Substitutions in a minibinder designed against a Streptomycetaceae thioesterase

Target thioesterase: MSKELTKSFEVRWDDVDLNGHLRNTRYLEYASTARLGFLVESGWKPKDLLKAGYAAVSLGEEVAYLREILPLEVITVASRVVGLSPDGARWRFEHAFAREDGTEAAVVRTLGAWIDVRARRITAPPTGLLSALEAVRAADCEVLTSAKP

Starting minibinder, 80 residues: HEELEVYVYRIDDPDDDDDDDDARRRYFLIIVVDEDDDQVYNFLIPENRANLSPEELVRLALRQINLDDRPYVLFLDDDD

Folding the sequences together gives this model.
């Protein structure tokens, strides 16, 4: 059974658009913040990862907007790895956004990779980080290929 | 630290896929280090997307994360 990673956000009124709904860009930012929390909990602060020569990059993102999200709501983002290449170089995170009443408000899927900054190519992450990714894999996690789309 | 550090690297096709029509696709990797917030932001941008210079891409990246009013030191592509 995979470990479920969750992080909660209180939606600030600065986060909303003129219609009083969470801005589209904020969904990606909340998702990214959840992934940052995962890295930190795995022992890899962003600057430590960079000092070790790795950069995490997004290769593509999809967002499903299911319900509007309002200011001052508390949103819980549950994150899982739903795609992983054999060496862990490429990954897909899924971030499910739930309102306090359990209603699913949005789903963000981010396809990403680790870059070896010195070698300037996609690379496997450090071994401990690969183990951390494995720990949050969904049961039906897709095996990603290294082939470019 | 109010001053950001911004690094720009040129990256040849990171998947190393060398189809014959396009010799290789190139990207900029932009890394923004914000010591004040203990944050690092990474952007991987196709080189030919907008015909923008590295400096223009940095300004757009900083605007996207609302750091475009911050002073920064720019470190351009280094082969080592």
């Amino acid at each position: 059974m995979s470990k479920e990673l969750t992080k909660s956000f209180e939606v600030r009124w600065d986060d909303v658009d003129l219609n009083g709904h969470l801005r589209n860009t904020r969904y990606l930012e909340y998702a990214s913040t959840a992934r940052l929390g995962f890295l930190v909990e795995s022992g890899w602060k962003p600057k430590d990862l960079l000092k070790a020569g790795y950069a995490a990059v997004s290769l593509g993102e999809e967002v499903a907007y299911l319900r509007e999200i309002l200011p001052l709501e508390v949103i819980t983002v549950a994150s899982r790895v739903v795609g992983l290449s054999p060496d862990g170089a490429r990954w897909r995170f899924e971030h499910a956004f739930a309102r306090e009443d359990g209603t699913e408000a949005a789903v963000v899927r981010t396809l990403g990779a680790w870059i070896d900054v010195r070698a300037r190519r996609i690379t496997a992450p450090p071994t401990g980080l690969l183990s951390a990714l494995e720990a949050v894999r969904a049961a039906d996690c897709e095996v990603l290929t290294s082939a470019k789309p | 630290h109010e001053e950001l550090e911004v690094y720009v690297y040129r990256i040849d096709d990171p998947d190393d896929d060398d189809d014959d029509d396009d010799a290789r696709r190139r990207y900029f990797l932009i890394i923004v280090v914000d010591e004040d917030d203990d944050q690092v932001y990474n952007f991987l941008i196709p080189e030919n997307r907008a015909n923008l210079s590295p400096e223009e891409l940095v300004r757009l990246a900083l605007r996207q994360i609302n750091l475009d009013d911050r002073p920064y030191v720019l470190f351009l592509d280094d082969d080592d």

The site combined a helical patch of the target (Pro46, Lys47, Leu50), a nonpolar surface (Ala55, Val57, Ile115, Val117) and the basic residues Arg90 and Arg120. The starting binder met it with three strands, while acidic side chains paired with target Lys47, Arg90 and Arg120. All structures, and every gain, loss or lack of change in binding, were computed rather than measured.

Each design was made by substituting binder residues in the running best, initially the starting minibinder, and was compared with it. Substitutions were carried forward only where stated.

1. L44V shortened a leucine in the binder's third strand that rested against target Val57. Predicted affinity decreased. The variant could not be placed reliably on the target, but the shorter, β-branched valine may have been unable to reach Val57 as leucine did.

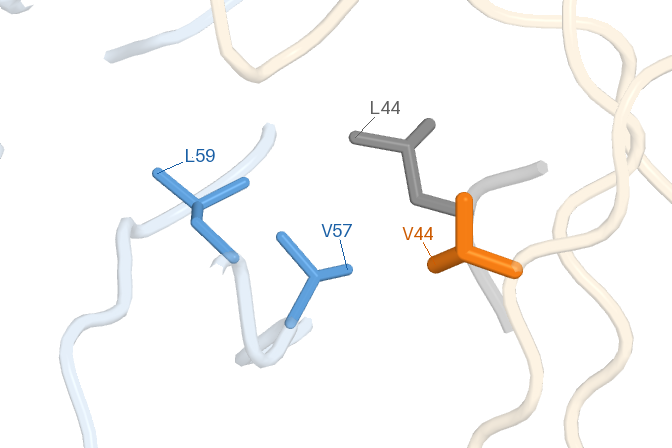
L44V near target Val57 and Leu59, with the old side chain gray, the new one orange and target residues blue. In every panel, a dashed line is a polar contact in that particular model; the text goes by what most predictions agree on, which may be fewer bonds.

2. D38G removed a third-strand aspartate that formed a salt bridge with target Lys47. The modelled interaction was essentially unchanged. Glycine only grazed target Pro46 and Lys47, suggesting that this bridge was dispensable, perhaps because binder Glu35 paired with the same lysine.

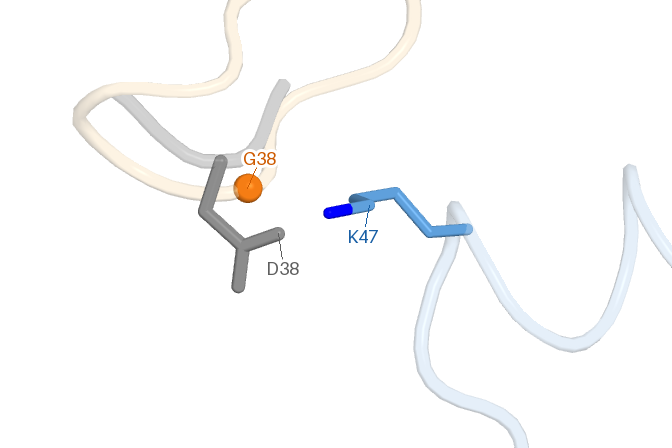
D38G beside target Lys47.

3. D12Y/D15K/A50V replaced first-strand Asp12, which brushed target Arg120, loop residue Asp15, which paired with target Arg90, and loop residue Ala50, which had no stable contact. Predicted affinity stayed about level. Tyr12 formed a backbone-to-backbone hydrogen bond with target Arg120, Lys15 skimmed target Ser146, and Val50 remained uninvolved. Binder Asp13 took over the Arg90 bridge, and binder Ile11 and Leu29 reached target Ile115, which may have offset the loss of Asp15.

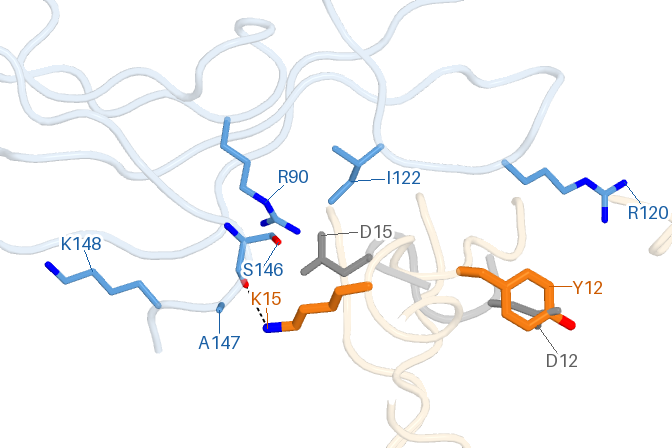
D15K and D12Y with target Arg90, Arg120, Ile122 and Ser146.

4. L29F/E35Y/Q64Y altered second-strand Leu29, lightly touching target Ala55, Val57, Ile115 and Val117; loop residue Glu35, paired with target Lys47; and helical Gln64, grazing target Glu29. The modelled interaction became much weaker, and no dependable complex emerged. Phenylalanine may have crowded the nonpolar surface while Tyr35 gave up a charge pair, but the effects could not be separated.

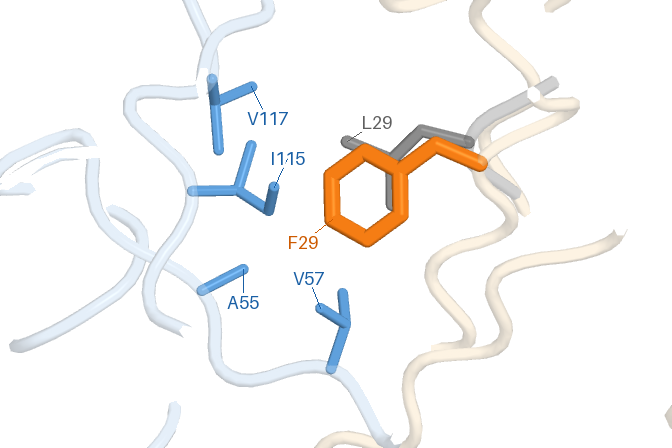
L29F among target Ala55, Val57, Ile115 and Val117.

5. I11M/R25N/N42S changed first-strand Ile11, which lay against target Arg120, loop residue Arg25, which had no lasting contact, and third-strand Asn42, which touched target Ala55 and hydrogen-bonded to the backbone of target Ala56. Predicted binding was about the same. Met11 contacted target Ile115 and Arg120, Asn25 stayed free, and Ser42 kept only faint contacts. Binder Gln39 also met target Leu36, so added packing possibly balanced the lost hydrogen bond.

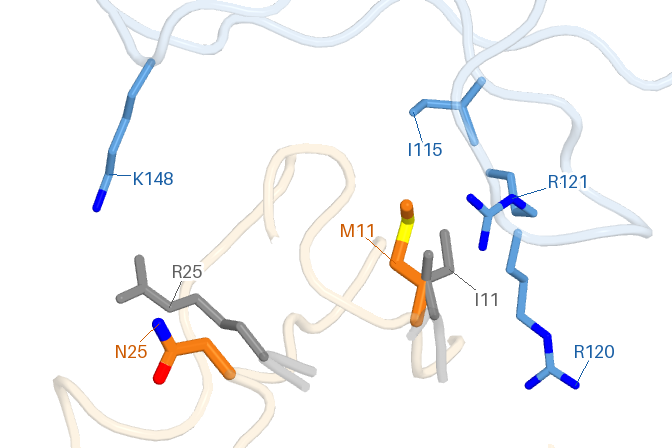
I11M and R25N with target Ile115, Arg120, Arg121 and Lys148.

6. E35T/Q39R/L44Q replaced Glu35, the partner of target Lys47, third-strand Gln39, which grazed target Leu36, and Leu44, which covered target Val57. The combination was predicted to diminish binding sharply. No reliable pose was obtained. A polar glutamine would suit Val57 poorly, in keeping with the sensitivity of position 44 in design 1, though the other substitutions may have contributed.

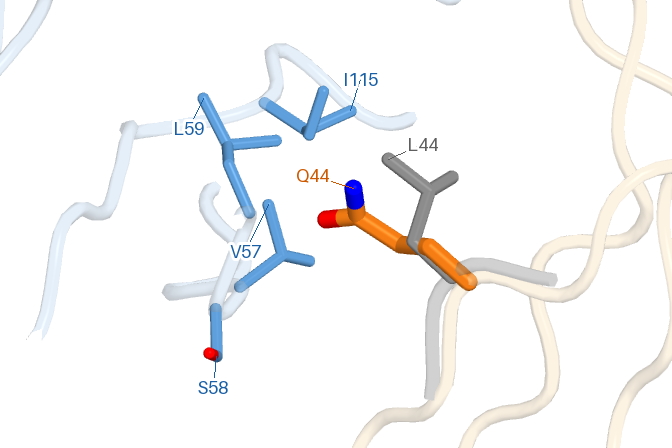
L44Q laid onto the earlier design's pose, near target Val57, Ser58, Leu59 and Ile115.

7. D15E/R25H/Q39I lengthened the acid paired with target Arg90 and replaced the noncontacting Arg25 and the glutamine bordering target Leu36. Predicted affinity decreased. Glu15 kept its bridge and reached target Lys148, Ile39 met target Pro46, and His25 stayed free. However, the binder shifted, and its Glu35 and Asp38 gave up target Lys47 to Glu5. The rearrangement may have cost more than the new contacts supplied.

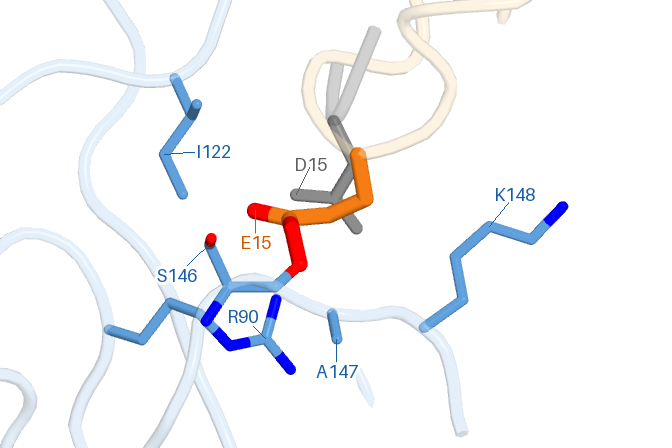
D15E with target Arg90, Ile122 and Lys148.

8. D13N/Y27S/L44M changed loop residue Asp13 and second-strand Tyr27, neither in regular contact with the target, and the leucine on target Val57. The modelled interaction got weaker. Met44 still lay against Val57, and Asn13 and Ser27 found no partners. Elsewhere, binder Ile31, Val40 and Asn42 lost packing while Tyr7, Ile11 and Asp12 gained contacts, leaving no clear cause.

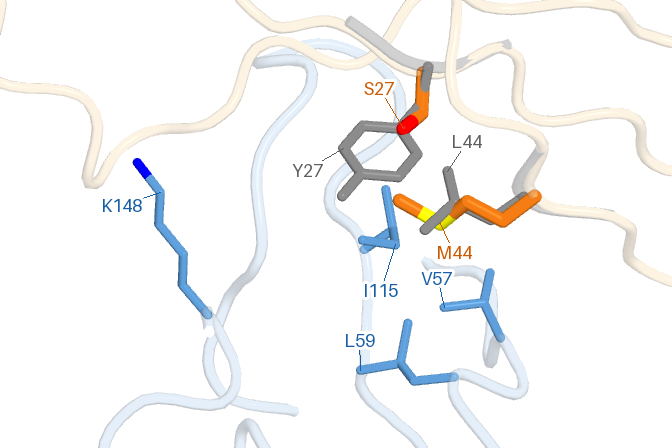
L44M and Y27S with target Val57, Leu59, Ile115 and Lys148.

9. D38V put a nonpolar side chain in place of the aspartate bridging to target Lys47. Predicted affinity hardly moved. Val38 brushed target Leu36 in a shifted pose, where binder Glu5 paired with Lys47 and binder Tyr7 met target Leu50. These contacts plausibly compensated for the missing bridge and for packing lost by binder Ile31 and Val40.

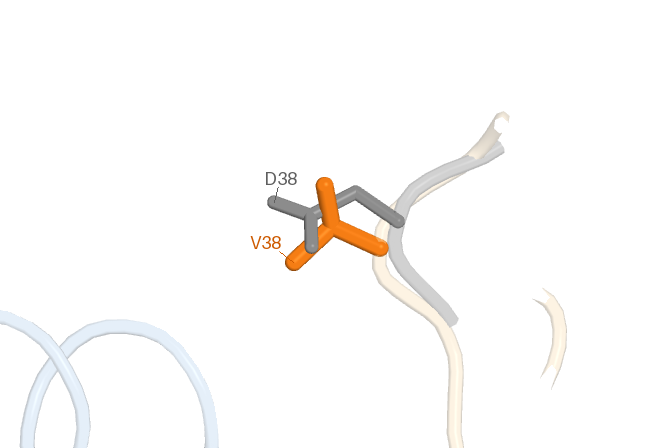
D38V with the old binder laid onto the new pose and no target residue close enough to draw.

10. D13Y/E35R/Q39K replaced the unengaged Asp13, the glutamate paired with target Lys47 and the glutamine near target Leu36. This design was predicted to diminish binding. Tyr13 lay against target Ile122 and Lys39 had no partner, while Arg35 brought a positive charge close to Lys47 and binder Asp15 lost target Arg90. Both the repulsion and the lost bridges could have contributed.

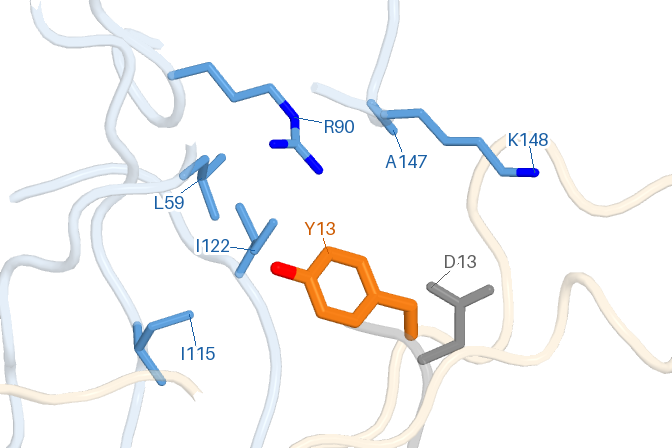
D13Y with target Leu59, Arg90, Ile115 and Ile122.

11. D78Y exchanged an aspartate in the binder's acidic tail that only skimmed target Arg120. Predicted affinity decreased. Tyr78 made no persistent contact, although binder Asp13 gained a bridge to target Arg90 and binder Asp15 reached target Ser146. The contacts did not explain the decrease.

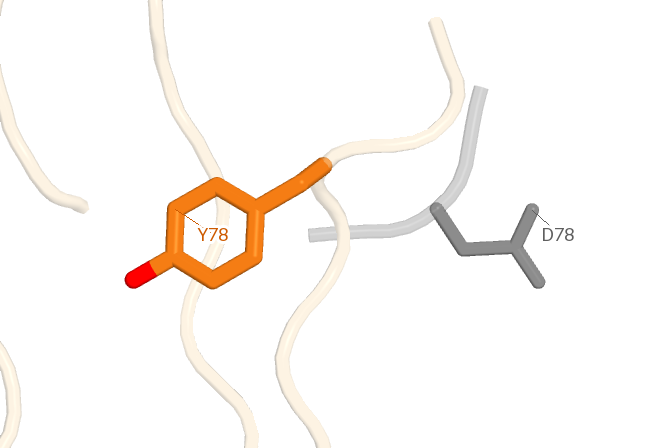
D78Y with the old binder laid onto the new pose and no target residue within drawing range.

12. D13Y alone replaced the loop aspartate that had no stable target contact. The modelled interaction became weaker. The ring settled against target Leu59 and Ile122, but the binder moved, and the bridges from its Asp15 to target Arg90 and its Asp38 to target Lys47 were lost. Both designs containing Tyr13 lost the Arg90 bridge, suggesting that the bulky ring disturbed this pairing.

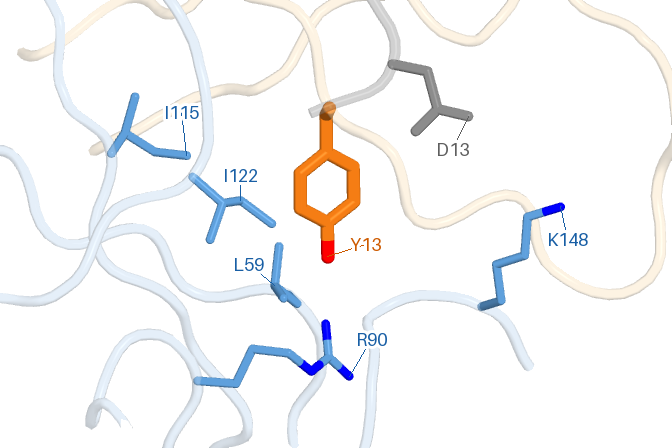
D13Y among target Leu59, Arg90, Ile115, Ile122 and Lys148.

13. D77N neutralized a tail aspartate that formed a salt bridge with target Arg120. The predicted effect on binding was negligible. Asn77 retained only a glancing contact with Arg120, so the bridge probably contributed little, as is common for charge pairs exposed to water.

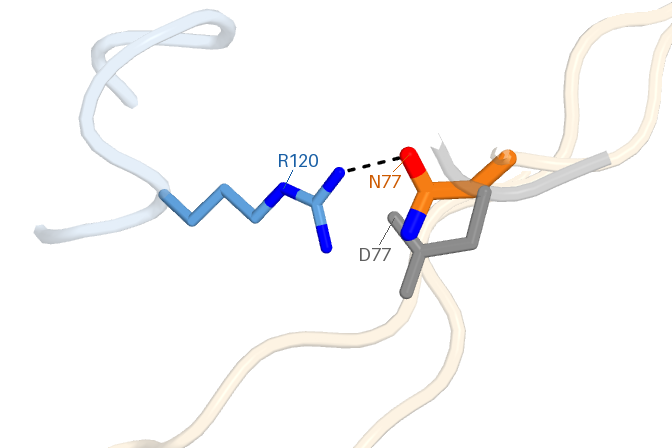
D77N beside target Arg120.

14. I11R introduced a positive charge where the first-strand isoleucine lay against target Arg120. Predicted affinity decreased greatly. The binder could not be positioned with confidence, but arginine here would likely both sacrifice nonpolar packing and repel target Arg120 and Arg121.

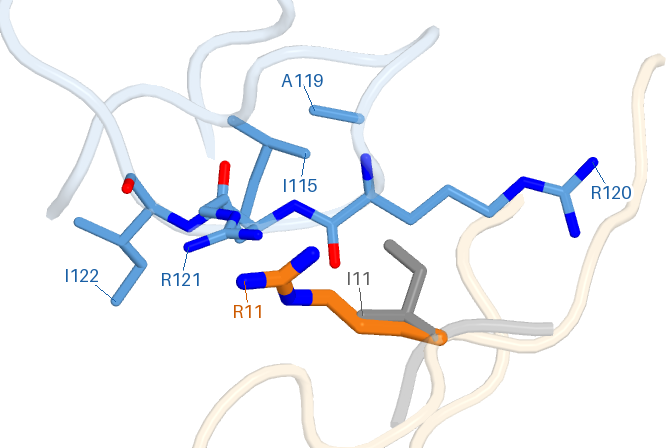
I11R laid onto the earlier design's pose, near target Ile115, Arg120, Arg121 and Ile122.

15. D38S placed a small polar residue at the position paired with target Lys47. The modelled interaction was about as strong as before. Ser38 grazed target Leu36, and the binder shifted, bringing its Glu5 to Lys47 and its Tyr7 and Tyr9 to target Leu50. As with glycine and valine, the charge at position 38 appeared unnecessary.

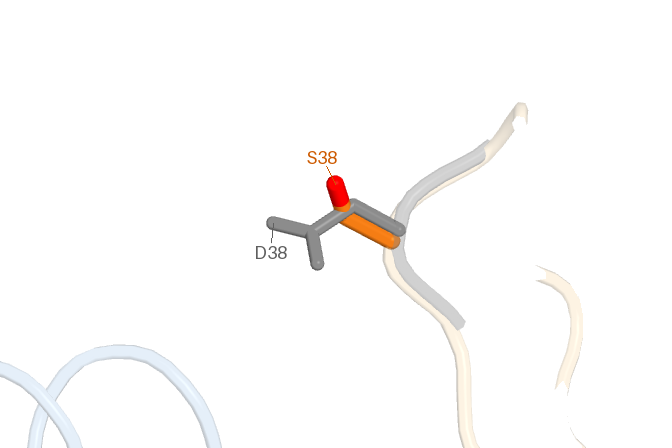
D38S with the old binder laid onto the new pose and no target residue near enough to show.

16. R10N/V33L/D78M changed first-strand Arg10, whose backbone hydrogen-bonded to target Arg120, second-strand Val33, which just reached target Lys47 and Leu50, and Asp78, which skimmed Arg120. The combination was predicted to boost binding and became the running best. Asn10 kept the backbone bond and added a side-chain hydrogen bond to Arg120, Leu33 pressed against Lys47, and Met78 remained marginal. The pose shifted, bringing binder Glu5, Tyr7 and Tyr9 onto the target helix, although this had also occurred without benefit in design 15. Removing a positive charge near Arg120 and extending the side chain at 33 were both plausible causes, but neither was tested alone.

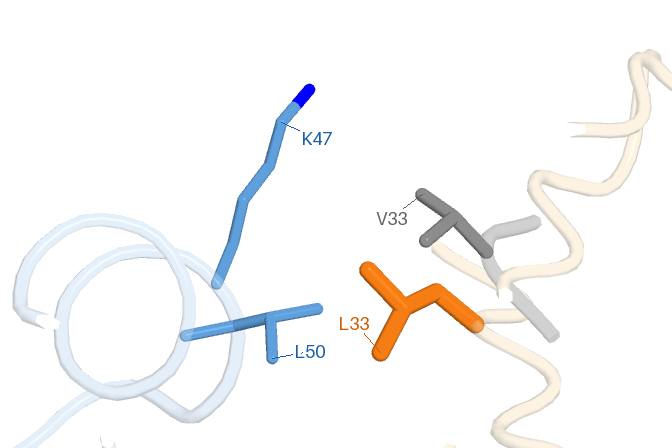
V33L beside target Lys47 and Leu50.

17. N42D, made on that running best, converted the third-strand asparagine hydrogen-bonded to the backbone of target Ala56 into an acid. Predicted affinity increased, and the substitution was kept. Asp42 lay against target Val57 and hydrogen-bonded to the backbone of target Ser58. Binder Leu29 gained target Ile115, and binder Ile31 moved from target Leu50 to Ala55. A carboxylate readily accepts hydrogen bonds from backbone amides, and this new anchor may have seated the strands better on the nonpolar surface.

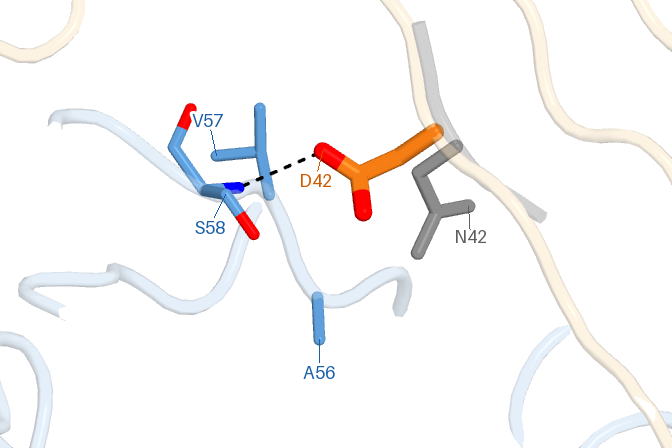
N42D with target Ala56, Val57 and Ser58.

Design 17 was the best overall. It carried R10N/V33L/N42D/D78M, its interface was modelled with confidence, and its predicted binding was far stronger than that of the starting minibinder.

Final sequence: HEELEVYVYNIDDPDDDDDDDDARRRYFLIIVLDEDDDQVYDFLIPENRANLSPEELVRLALRQINLDDRPYVLFLDMDD

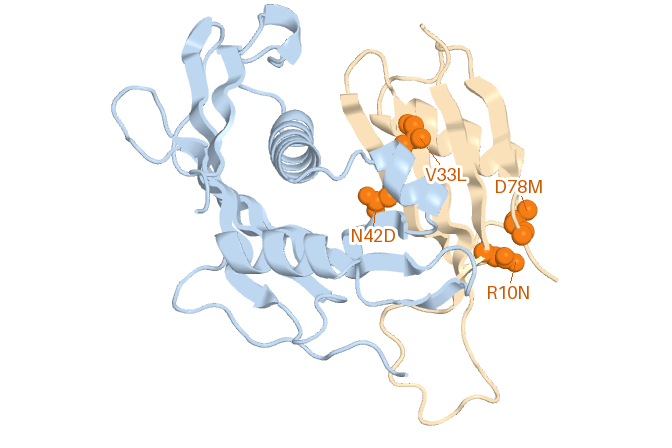
The final complex, with the target pale blue, the binder pale orange and side chains that differ from the start as orange spheres.

The predictions favored a nonpolar center, with binder Ile11, Leu29, Ile31 and Leu44 covering target Ala55, Val57 and Ile115. Leucine was preferred to valine at 44, and methionine appeared tolerable at 11 within a combined design. Beside this center, aspartate at 42, bonded to the backbone of target Ser58, was the only substitution predicted to boost binding by itself. Binder Tyr7, Tyr9, Leu33 and Val40 supplied aromatic and aliphatic cover for the target helix, while residues 10 and 12 hydrogen-bonded to target Arg120. Asn10, Leu33 and Met78 were supported only as a group.

Around the center, the predictions favored acids facing the target's basic residues: binder Glu5 and Glu35 at Lys47, Asp15 at Arg90, Asp19 at Lys148, and Asp77 and Asp79 at Arg120. The charges at binder positions 38 and 77 were individually dispensable in the starting design. The models disfavored arginine at 11 and tyrosine at 13 or 78. With less certainty, because these came only in combinations, they also argued against phenylalanine at 29, a polar residue at 44 and loss of the acid at 35.